# Editing a minibinder against a Chloroflexota oxidoreductase

The target is a nitroreductase family deazaflavin-dependent oxidoreductase from a Chloroflexota bacterium, possibly just one domain of it. The site is a largely hydrophobic helical surface near its N-terminus, together with adjoining loops and a segment from later in the chain.

Target sequence: MAGTTKRPSRFWRVVFRIQYRWLRLIDPLVRRMWRRGGMGNVQELRVAGRSSGRPRSVLLGVLRTNGRRYLGHPNGDVAWTRNLEAAGSAELVAAGGLPERVRVQRLPEGDERTQAILATNQQLFPGNLVYRMARSHIFAVGVFFRIDPDDARSGAPAGAETPPAAGAPTADGAEQASA

The starting binder has 65 residues and two helices: DDDDDDDEKIEEVVFLIQRAYTKEIVYMHLKKNGFLSGISPEELEKIFEKVFEKFLKKFLKKFEK

Here is the predicted structure of the unmutated complex.
Amino acid sequence: MAGTTKRPSRFWRVVFRIQYRWLRLIDPLVRRMWRRGGMGNVQELRVAGRSSGRPRSVLLGVLRTNGRRYLGHPNGDVAWTRNLEAAGSAELVAAGGLPERVRVQRLPEGDERTQAILATNQQLFPGNLVYRMARSHIFAVGVFFRIDPDDARSGAPAGAETPPAAGAPTADGAEQASA
Amino acid sequence: DDDDDDDEKIEEVVFLIQRAYTKEIVYMHLKKNGFLSGISPEELEKIFEKVFEKFLKKFLKKFEK
């Protein structure tokens, strides 16, 4: 339990908000490069919009630790985290792969959330460094989810519901409507 | 701390983060297309600066209009 400092920062809150807008603007270029061969741990999250019900898409890093997969955002709730929590399920698509249906659950305070936050070291540079510098802010306000295979779509028989892996978020999670 | 000083620091950090992202994107593109051999560090930096300037212009136009 020692070593976890929770200290929200107005500086990092504003930095991450502006960074989110930058990443939204360049998202079409990033998607083009991602489709050509992937980008580290980045996958596409497809989730129903909370109010519209229509599919929304965002590129996120998938965090992997302790045999499980996670998604997160460093700055409190944004559109994709609210949509994901409301839906409870989504699809993940690896570059060049088929959609995987997943169940999600928001992580409460505790050791599992701590390990998911530390797994952000897996993010592509410079996100991994930025998350390390903002670590106490992320411990205070970061929003993280555990990803499990959905029984109906995972192909596993009943009773094999433990997810095998965890993942990392990108620097943001700007939700983009499918073009 | 003065609010103006905080704003300047925030802008600097965001620009540094974006410059680092742009450099990574340019590097991955050059690597995927086999152009990394024979590029001097100075030439690579010039390519990065041109790409980053293009992103910055798009960012500023989006907020000015």
């Amino acid at each position: 339990m020692a070593g976890t400092t929770k200290r929200p920062s107005r500086f990092w809150r504003v930095v991450f908000r502006i960074q989110y807008r930058w990443l939204r603007l360049i998202d079409p270029l990033v998607r083009r490069m991602w489709r050509r061969g992937g980008m580290g741990n980045v996958q596409e999250l497809r989730v129903a919009g909370r109010s519209s019900g229509r599919p929304r898409s965002v590129l996120l890093g998938v965090l992997r630790t302790n045999g499980r997969r996670y998604l997160g955002h460093p700055n409190g709730d944004v559109a994709w985290t609210r949509n994901l929590e409301a839906a409870g399920s989504a699809e993940l698509v690896a570059a060049g792969g088929l959609p995987e249906r997943v169940r999600v659950q928001r992580l409460p305070e505790g050791d599992e959330r701590t390990q998911a936050i530390l797994a952000t070291n897996q993010q592509l540079f410079p996100g991994n460094l930025v998350y390390r510098m903002a670590r106490s802010h992320i411990f205070a306000v970061g929003v993280f989810f555990r990803i499990d295979p959905d029984d109906a779509r995972s192909g596993a028989p009943a009773g094999a519901e433990t997810p095998p892996a965890a993942g990392a978020p990108t620097a943001d999670g700007a939700e983009q409507a499918s073009a | 701390d003065d609010d103006d000083d905080d704003d300047e620091k925030i802008e600097e950090v965001v620009f540094l983060i974006q410059r680092a992202y742009t450099k990574e994107i340019v590097y991955m593109h050059l690597k995927k297309n086999g152009f990394l051999s024979g590029i001097s560090p100075e030439e690579l930096e010039k390519i990065f600066e041109k790409v980053f300037e293009k992103f910055l212009k798009k960012f500023l136009k989006k907020f000015e209009k």

All structures and binding outcomes here come from computation, with no experimental measurement behind them. Each candidate is built from and compared with the template, the best design so far.

## F15R and I17A

Both edits fall in the binder's first helix, where Phe15 has no steady target contact and Ile17 rests against the target's Gln19 and Val130. Computed binding goes down, and the candidate cannot be placed with confidence. Alanine may leave a gap where isoleucine sat, though the added charge could also matter.

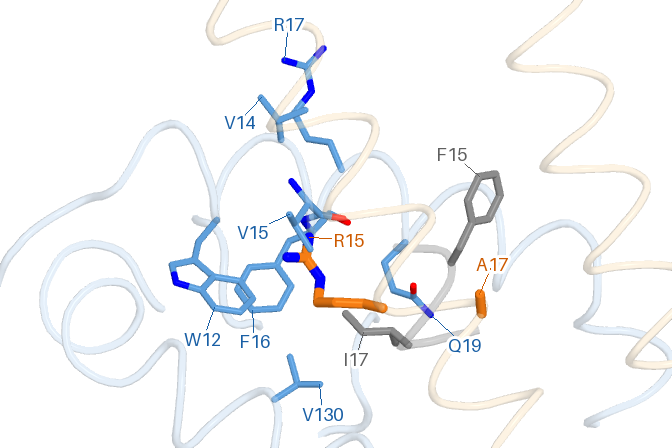
I17A and F15R near target Val15, Gln19 and Val130, overlaid on the template's pose, with old side chains gray, new ones orange and target residues blue. In every panel, a dashed line is a polar contact in that particular model; the text follows the consensus of the predictions, so the two can differ.

## A20W and M28Y

In the first helix, binder Ala20 sits against target Pro126, while binder Met28 only grazes target Met33 and Met39. The candidate is a poorer predicted binder, with no reliable pose. Either new aromatic side chain could be too bulky for its spot.

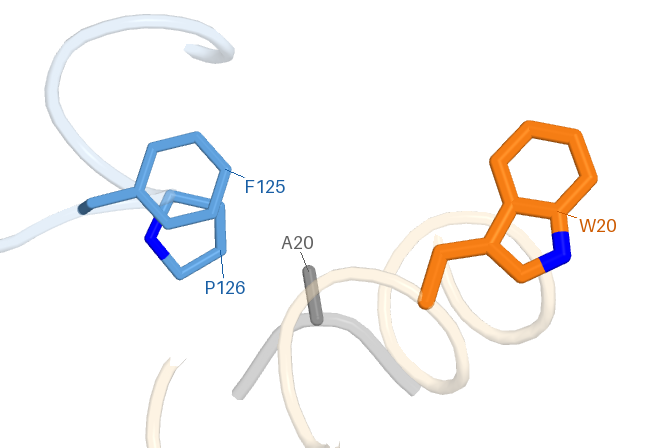
A20W beside target Phe125 and Pro126, overlaid on the template's pose.

## H29L

Binder His29, late in the first helix, lies against target Met33. With leucine there, computed binding goes down and the pose becomes uncertain. Leucine ordinarily suits a methionine neighbor, so hydrophobicity alone seems insufficient here.

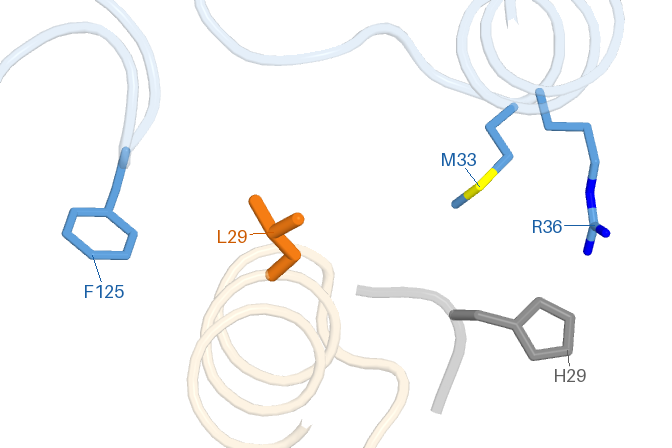
H29L with target Met33, Arg36 and Phe125, overlaid on the template's pose.

## K9L and I25Y

Binder Lys9 brushes target Phe11 near the start of the first helix, and Ile25, farther along, contacts target Met33. The pair gives a poorer predicted binder. No dependable pose emerges to explain why, although tyrosine may fit badly in a space shaped for isoleucine.

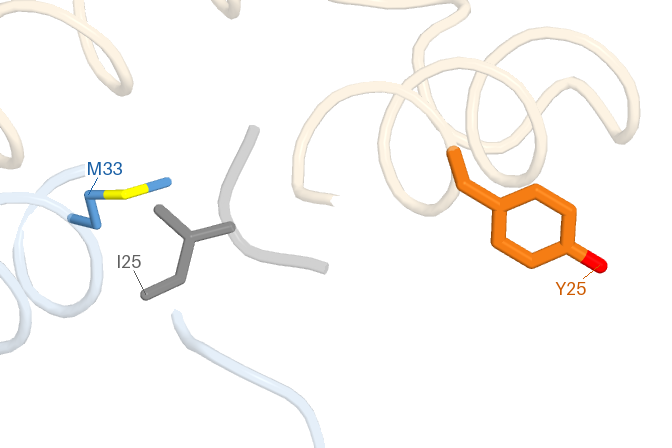
I25Y beside target Met33, overlaid on the template's pose.

## Q18A

Binder Gln18, midway along the first helix, presses against target Trp22. Alanine makes the candidate a better predicted binder, and it becomes the template.

Ala18 keeps the tryptophan contact, and binder Tyr21 gains a hydrogen bond to target Gln19. A methyl group probably lets the helix settle against the indole ring without having to accommodate a polar amide. Alanine also favors helix formation.

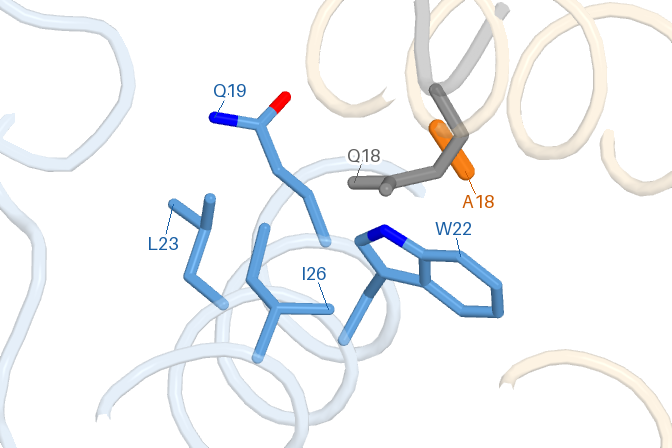
Q18A among target Gln19, Trp22, Leu23 and Ile26.

## I17Y

This edit puts a ring at binder position 17, where isoleucine touches target Gln19 and Val130. Computed binding goes down sharply, leaving no trustworthy pose. Since this is the only edit, the position evidently tolerates tyrosine poorly, perhaps for lack of room.

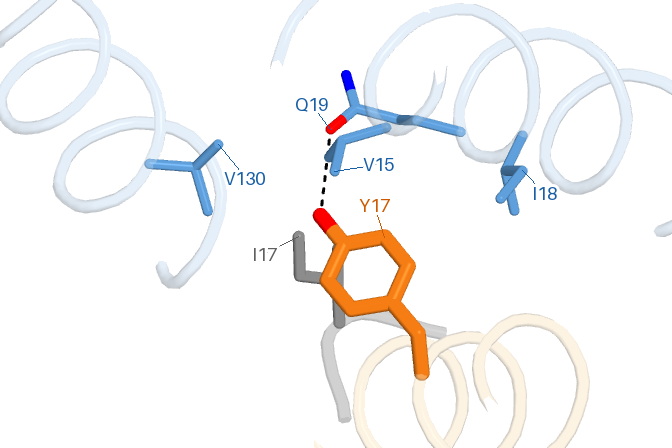
I17Y with target Val15, Ile18, Gln19 and Val130.

## D5L and K32R

Asp5, in the binder's N-terminal loop, has no lasting target contact. Binder Lys32, at the far end of the first helix, touches target Met33 and hydrogen-bonds to the backbone of Met33, Arg36 and Gly38. Computed binding goes up, and both edits enter the template.

Leu5 now lies against target Arg10. Binder Arg32 keeps the backbone bonds to Met33 and Gly38, lacks the one to Arg36, and rests on Gly37. Leucine may add nonpolar contact, while arginine's flat guanidinium suits exposed carbonyls at a helix end. Their contributions cannot be separated.

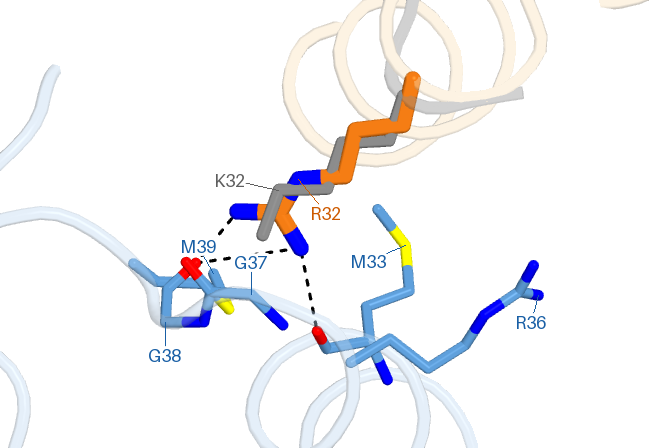
K32R with target Met33, Arg36, Gly37, Gly38 and Met39.

## L5V and F59A

Binder Leu5 touches target Arg10, and Phe59, in the binder's second helix, covers target Ile18, Arg21, Trp22 and Leu25. Computed binding is about the same, so the template stands.

Val5 reaches both Arg10 and Phe11 of the target. Ala59 retains only Trp22, and binder Leu56 loses its contact with that residue. The ring at 59 may matter less than its reach suggests, or valine may offset its loss.

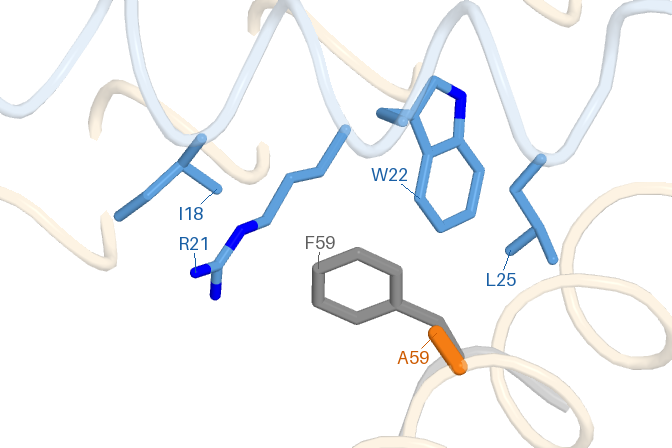
F59A facing target Ile18, Arg21, Trp22 and Leu25.

## V13A and A20F

Along the first helix, binder Val13 meets target Phe11 and Val15, and Ala20 meets target Pro126. The result is a poorer predicted binder.

Ala13 keeps only Phe11, while Phe20 touches both Phe125 and Pro126. Binder His29 also gains contacts with target Leu29 and Arg32, including a hydrogen bond to the Leu29 backbone. These additions do not pay off, possibly because the lost Val15 contact matters or the new ring shifts the helix.

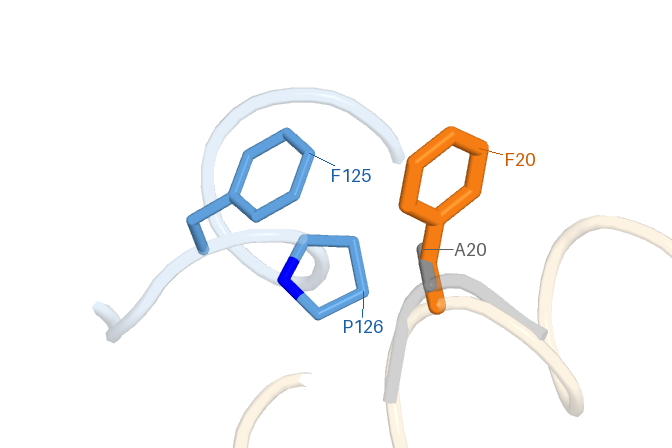
A20F beside target Phe125 and Pro126.

## E24L and F55Y

Binder Glu24, in the first helix, skims target Phe125. Phe55, in the second, spans target Trp22, Leu25, Ile26 and Leu29. Predicted binding is essentially unchanged, and neither edit is kept.

Leu24 finds target Leu124, and Tyr55 preserves the phenylalanine's contacts. The added hydroxyl appears to be tolerated, and the new nonpolar contact brings no evident benefit.

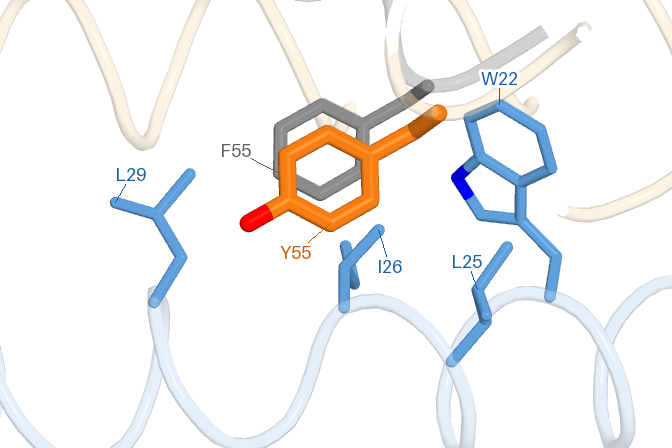
F55Y with target Trp22, Leu25, Ile26 and Leu29.

## A18V and R32K

Binder Ala18 lies against target Trp22, while binder Arg32 rests on target Gly37 and bonds to the Met33 and Gly38 backbone. This candidate is a much poorer predicted binder.

Val18 still touches Trp22, but Lys32 holds only the Gly38 bond. Branched valine may crowd the tryptophan, and lysine may anchor the helix end less well. Either could contribute to the drop.

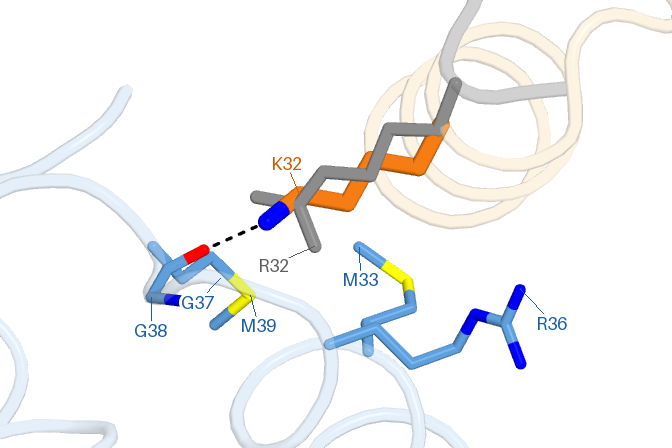
R32K with target Met33, Arg36, Gly37, Gly38 and Met39.

## A18G and Y21A

These edits trim binder Ala18, on target Trp22, and Tyr21, which reaches target Gln19, Leu23 and Pro126 from one turn farther along. Computed binding goes down steeply, and no convincing pose remains. Glycine tends to destabilize helices, and removing the tyrosine ring probably empties the space between two target segments.

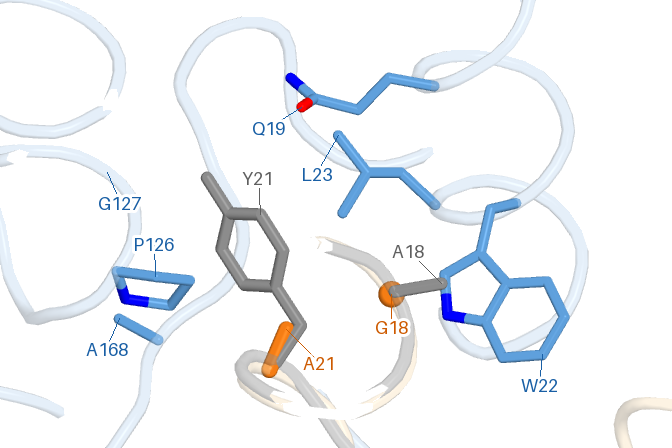
Y21A and A18G with target Gln19, Trp22, Leu23, Pro126 and Gly127.

## A20F and I25A

Binder Ala20 contacts target Pro126, and in the current template binder Ile25 sits against target Leu29 and Val30. The edits yield a far poorer predicted binder whose placement is uncertain. Alanine likely gives up useful hydrophobic contact at 25. Every candidate with a ring at 20 has also fared worse, though always with a second edit.

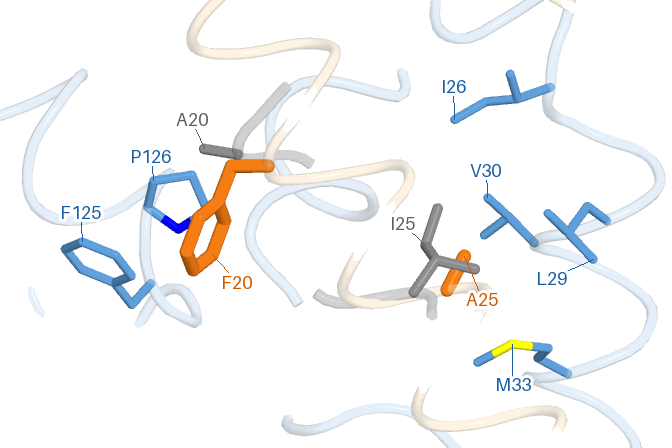
I25A and A20F with target Leu29, Val30, Phe125 and Pro126.

## I17V and Y21F

Binder Ile17 touches target Gln19 and Val130, and binder Tyr21 touches target Gln19, Leu23 and Pro126. The edits remove just a methylene and a hydroxyl. Computed binding goes down by a wide margin.

Val17 keeps both partners. Phe21 retains Leu23 and Pro126 but exchanges Gln19 for Ile26 and Val30. Binder Val14 gains a backbone hydrogen bond to target Gln19, while binder Val13 loses target Val15. The hydroxyl may help orient the ring, or isoleucine may fill its space better, but the contacts do not settle the cause.

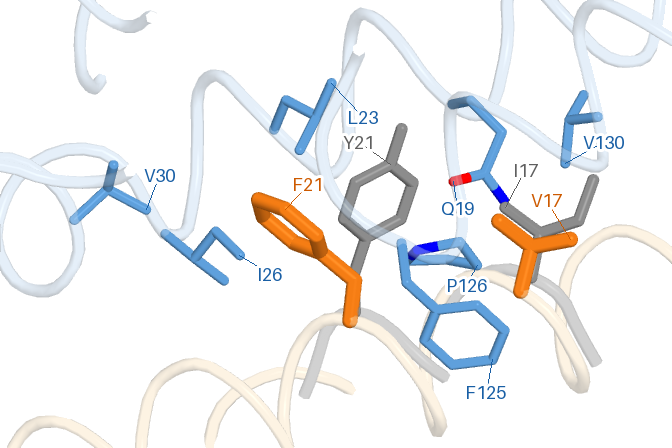
Y21F and I17V with target Gln19, Leu23, Ile26, Val30, Pro126 and Val130.

## F59D

Aspartate replaces binder Phe59, which lies across target Ile18, Arg21, Trp22 and Leu25. The candidate is a far poorer predicted binder.

Asp59 makes no steady contact, even with Arg21. Binder Phe55 loses target Leu25 and Leu29, and binder Ile25 loses target Val30. Because alanine was tolerated here alongside L5V, the likelier problem is a charged, helix-disfavoring residue facing a nonpolar patch, more than the missing ring.

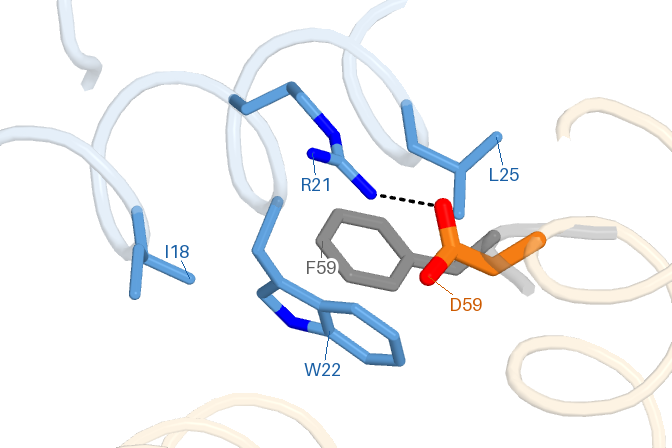
F59D facing target Ile18, Arg21, Trp22 and Leu25.

## V14A and H29M

In the first helix, binder Val14 contacts target Val15 and Ile18, and binder His29 contacts target Met33. Computed binding goes up substantially, and both edits are carried forward.

Ala14 keeps both partners, and Met29 touches target Leu29 as well as Met33. Binder Phe15 now reaches target Trp22, while binder Val13 loses target Val15 and Tyr21 loses Gln19. Alanine may let the helix sit closer, and unbranched methionine may adapt where leucine could not. Neither edit is tested alone, so the gain belongs to the pair.

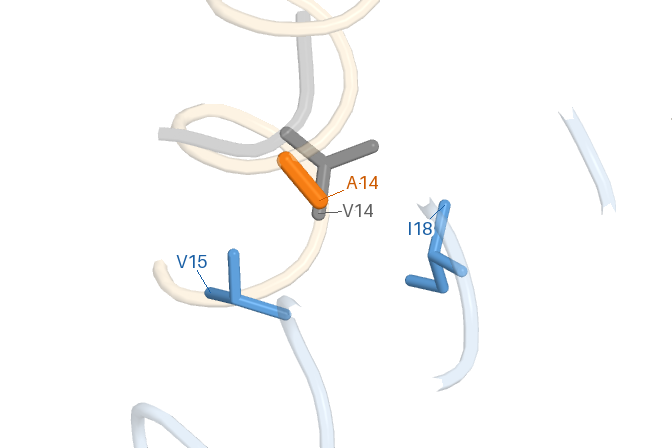
V14A beside target Val15 and Ile18.

## F55H

Binder Phe55 covers target Trp22, Leu25, Ile26 and Leu29. With histidine, computed binding holds roughly level, and the template is retained. His55 keeps only Trp22 and Ile26. Taken with the tyrosine result, this suggests that several kinds of ring can serve here.

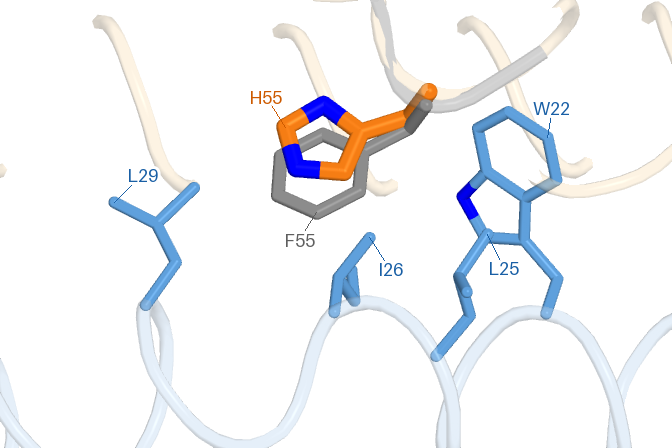
F55H with target Trp22, Leu25, Ile26 and Leu29.

## The resulting design

The best design overall carries D5L, V14A, Q18A, H29M and K32R. It is a far better predicted binder than the start, and its interface is modelled with confidence.

Final sequence: DDDDLDDEKIEEVAFLIARAYTKEIVYMMLKRNGFLSGISPEELEKIFEKVFEKFLKKFLKKFEK

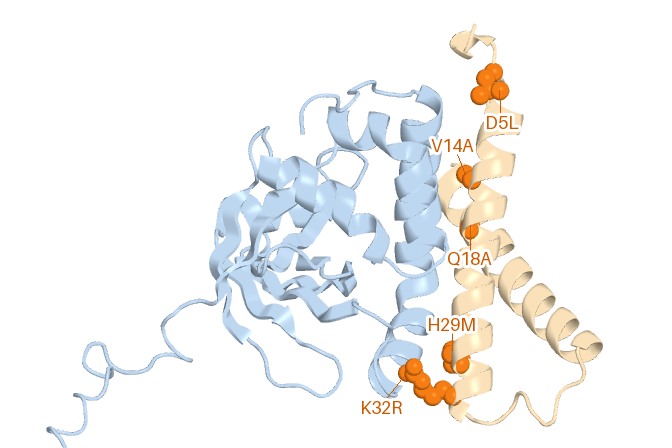
The final complex, with the target pale blue, the binder pale orange and side chains that differ from the start as orange spheres.

## What this target wants

The predictions favor a close, mostly nonpolar fit around target Trp22, which both binder helices contact. Alanine at binder position 18 is the one improvement isolated by a single edit. Phe15, Phe52, Phe55, Leu56 and Phe59 also pack against the tryptophan, and Thr22 hydrogen-bonds to it. Position 55 accepts other rings, and 59 appears to tolerate alanine but not aspartate.

Along the first helix, the predictions favor small alanines at binder positions 14 and 20, isoleucines at 17 and 25, and tyrosine at 21, between target Leu23 and Pro126. At one end, flexible Met29 meets target Leu29 and Met33, and Arg32 bonds to the target backbone. At the other, binder Leu5 lies on target Phe11 and Asp7 forms a salt bridge with target Arg10. Most of these preferences rest on paired edits or final contacts, so they are less certain.

The clearest things to avoid are tyrosine at binder position 17, leucine at 29 and aspartate at 59. Paired edits also argue against rings at 20, valine or glycine at 18, and replacing Tyr21 or Ile25. Extra contacts alone do not reliably raise predicted binding; side-chain size and shape appear to matter more.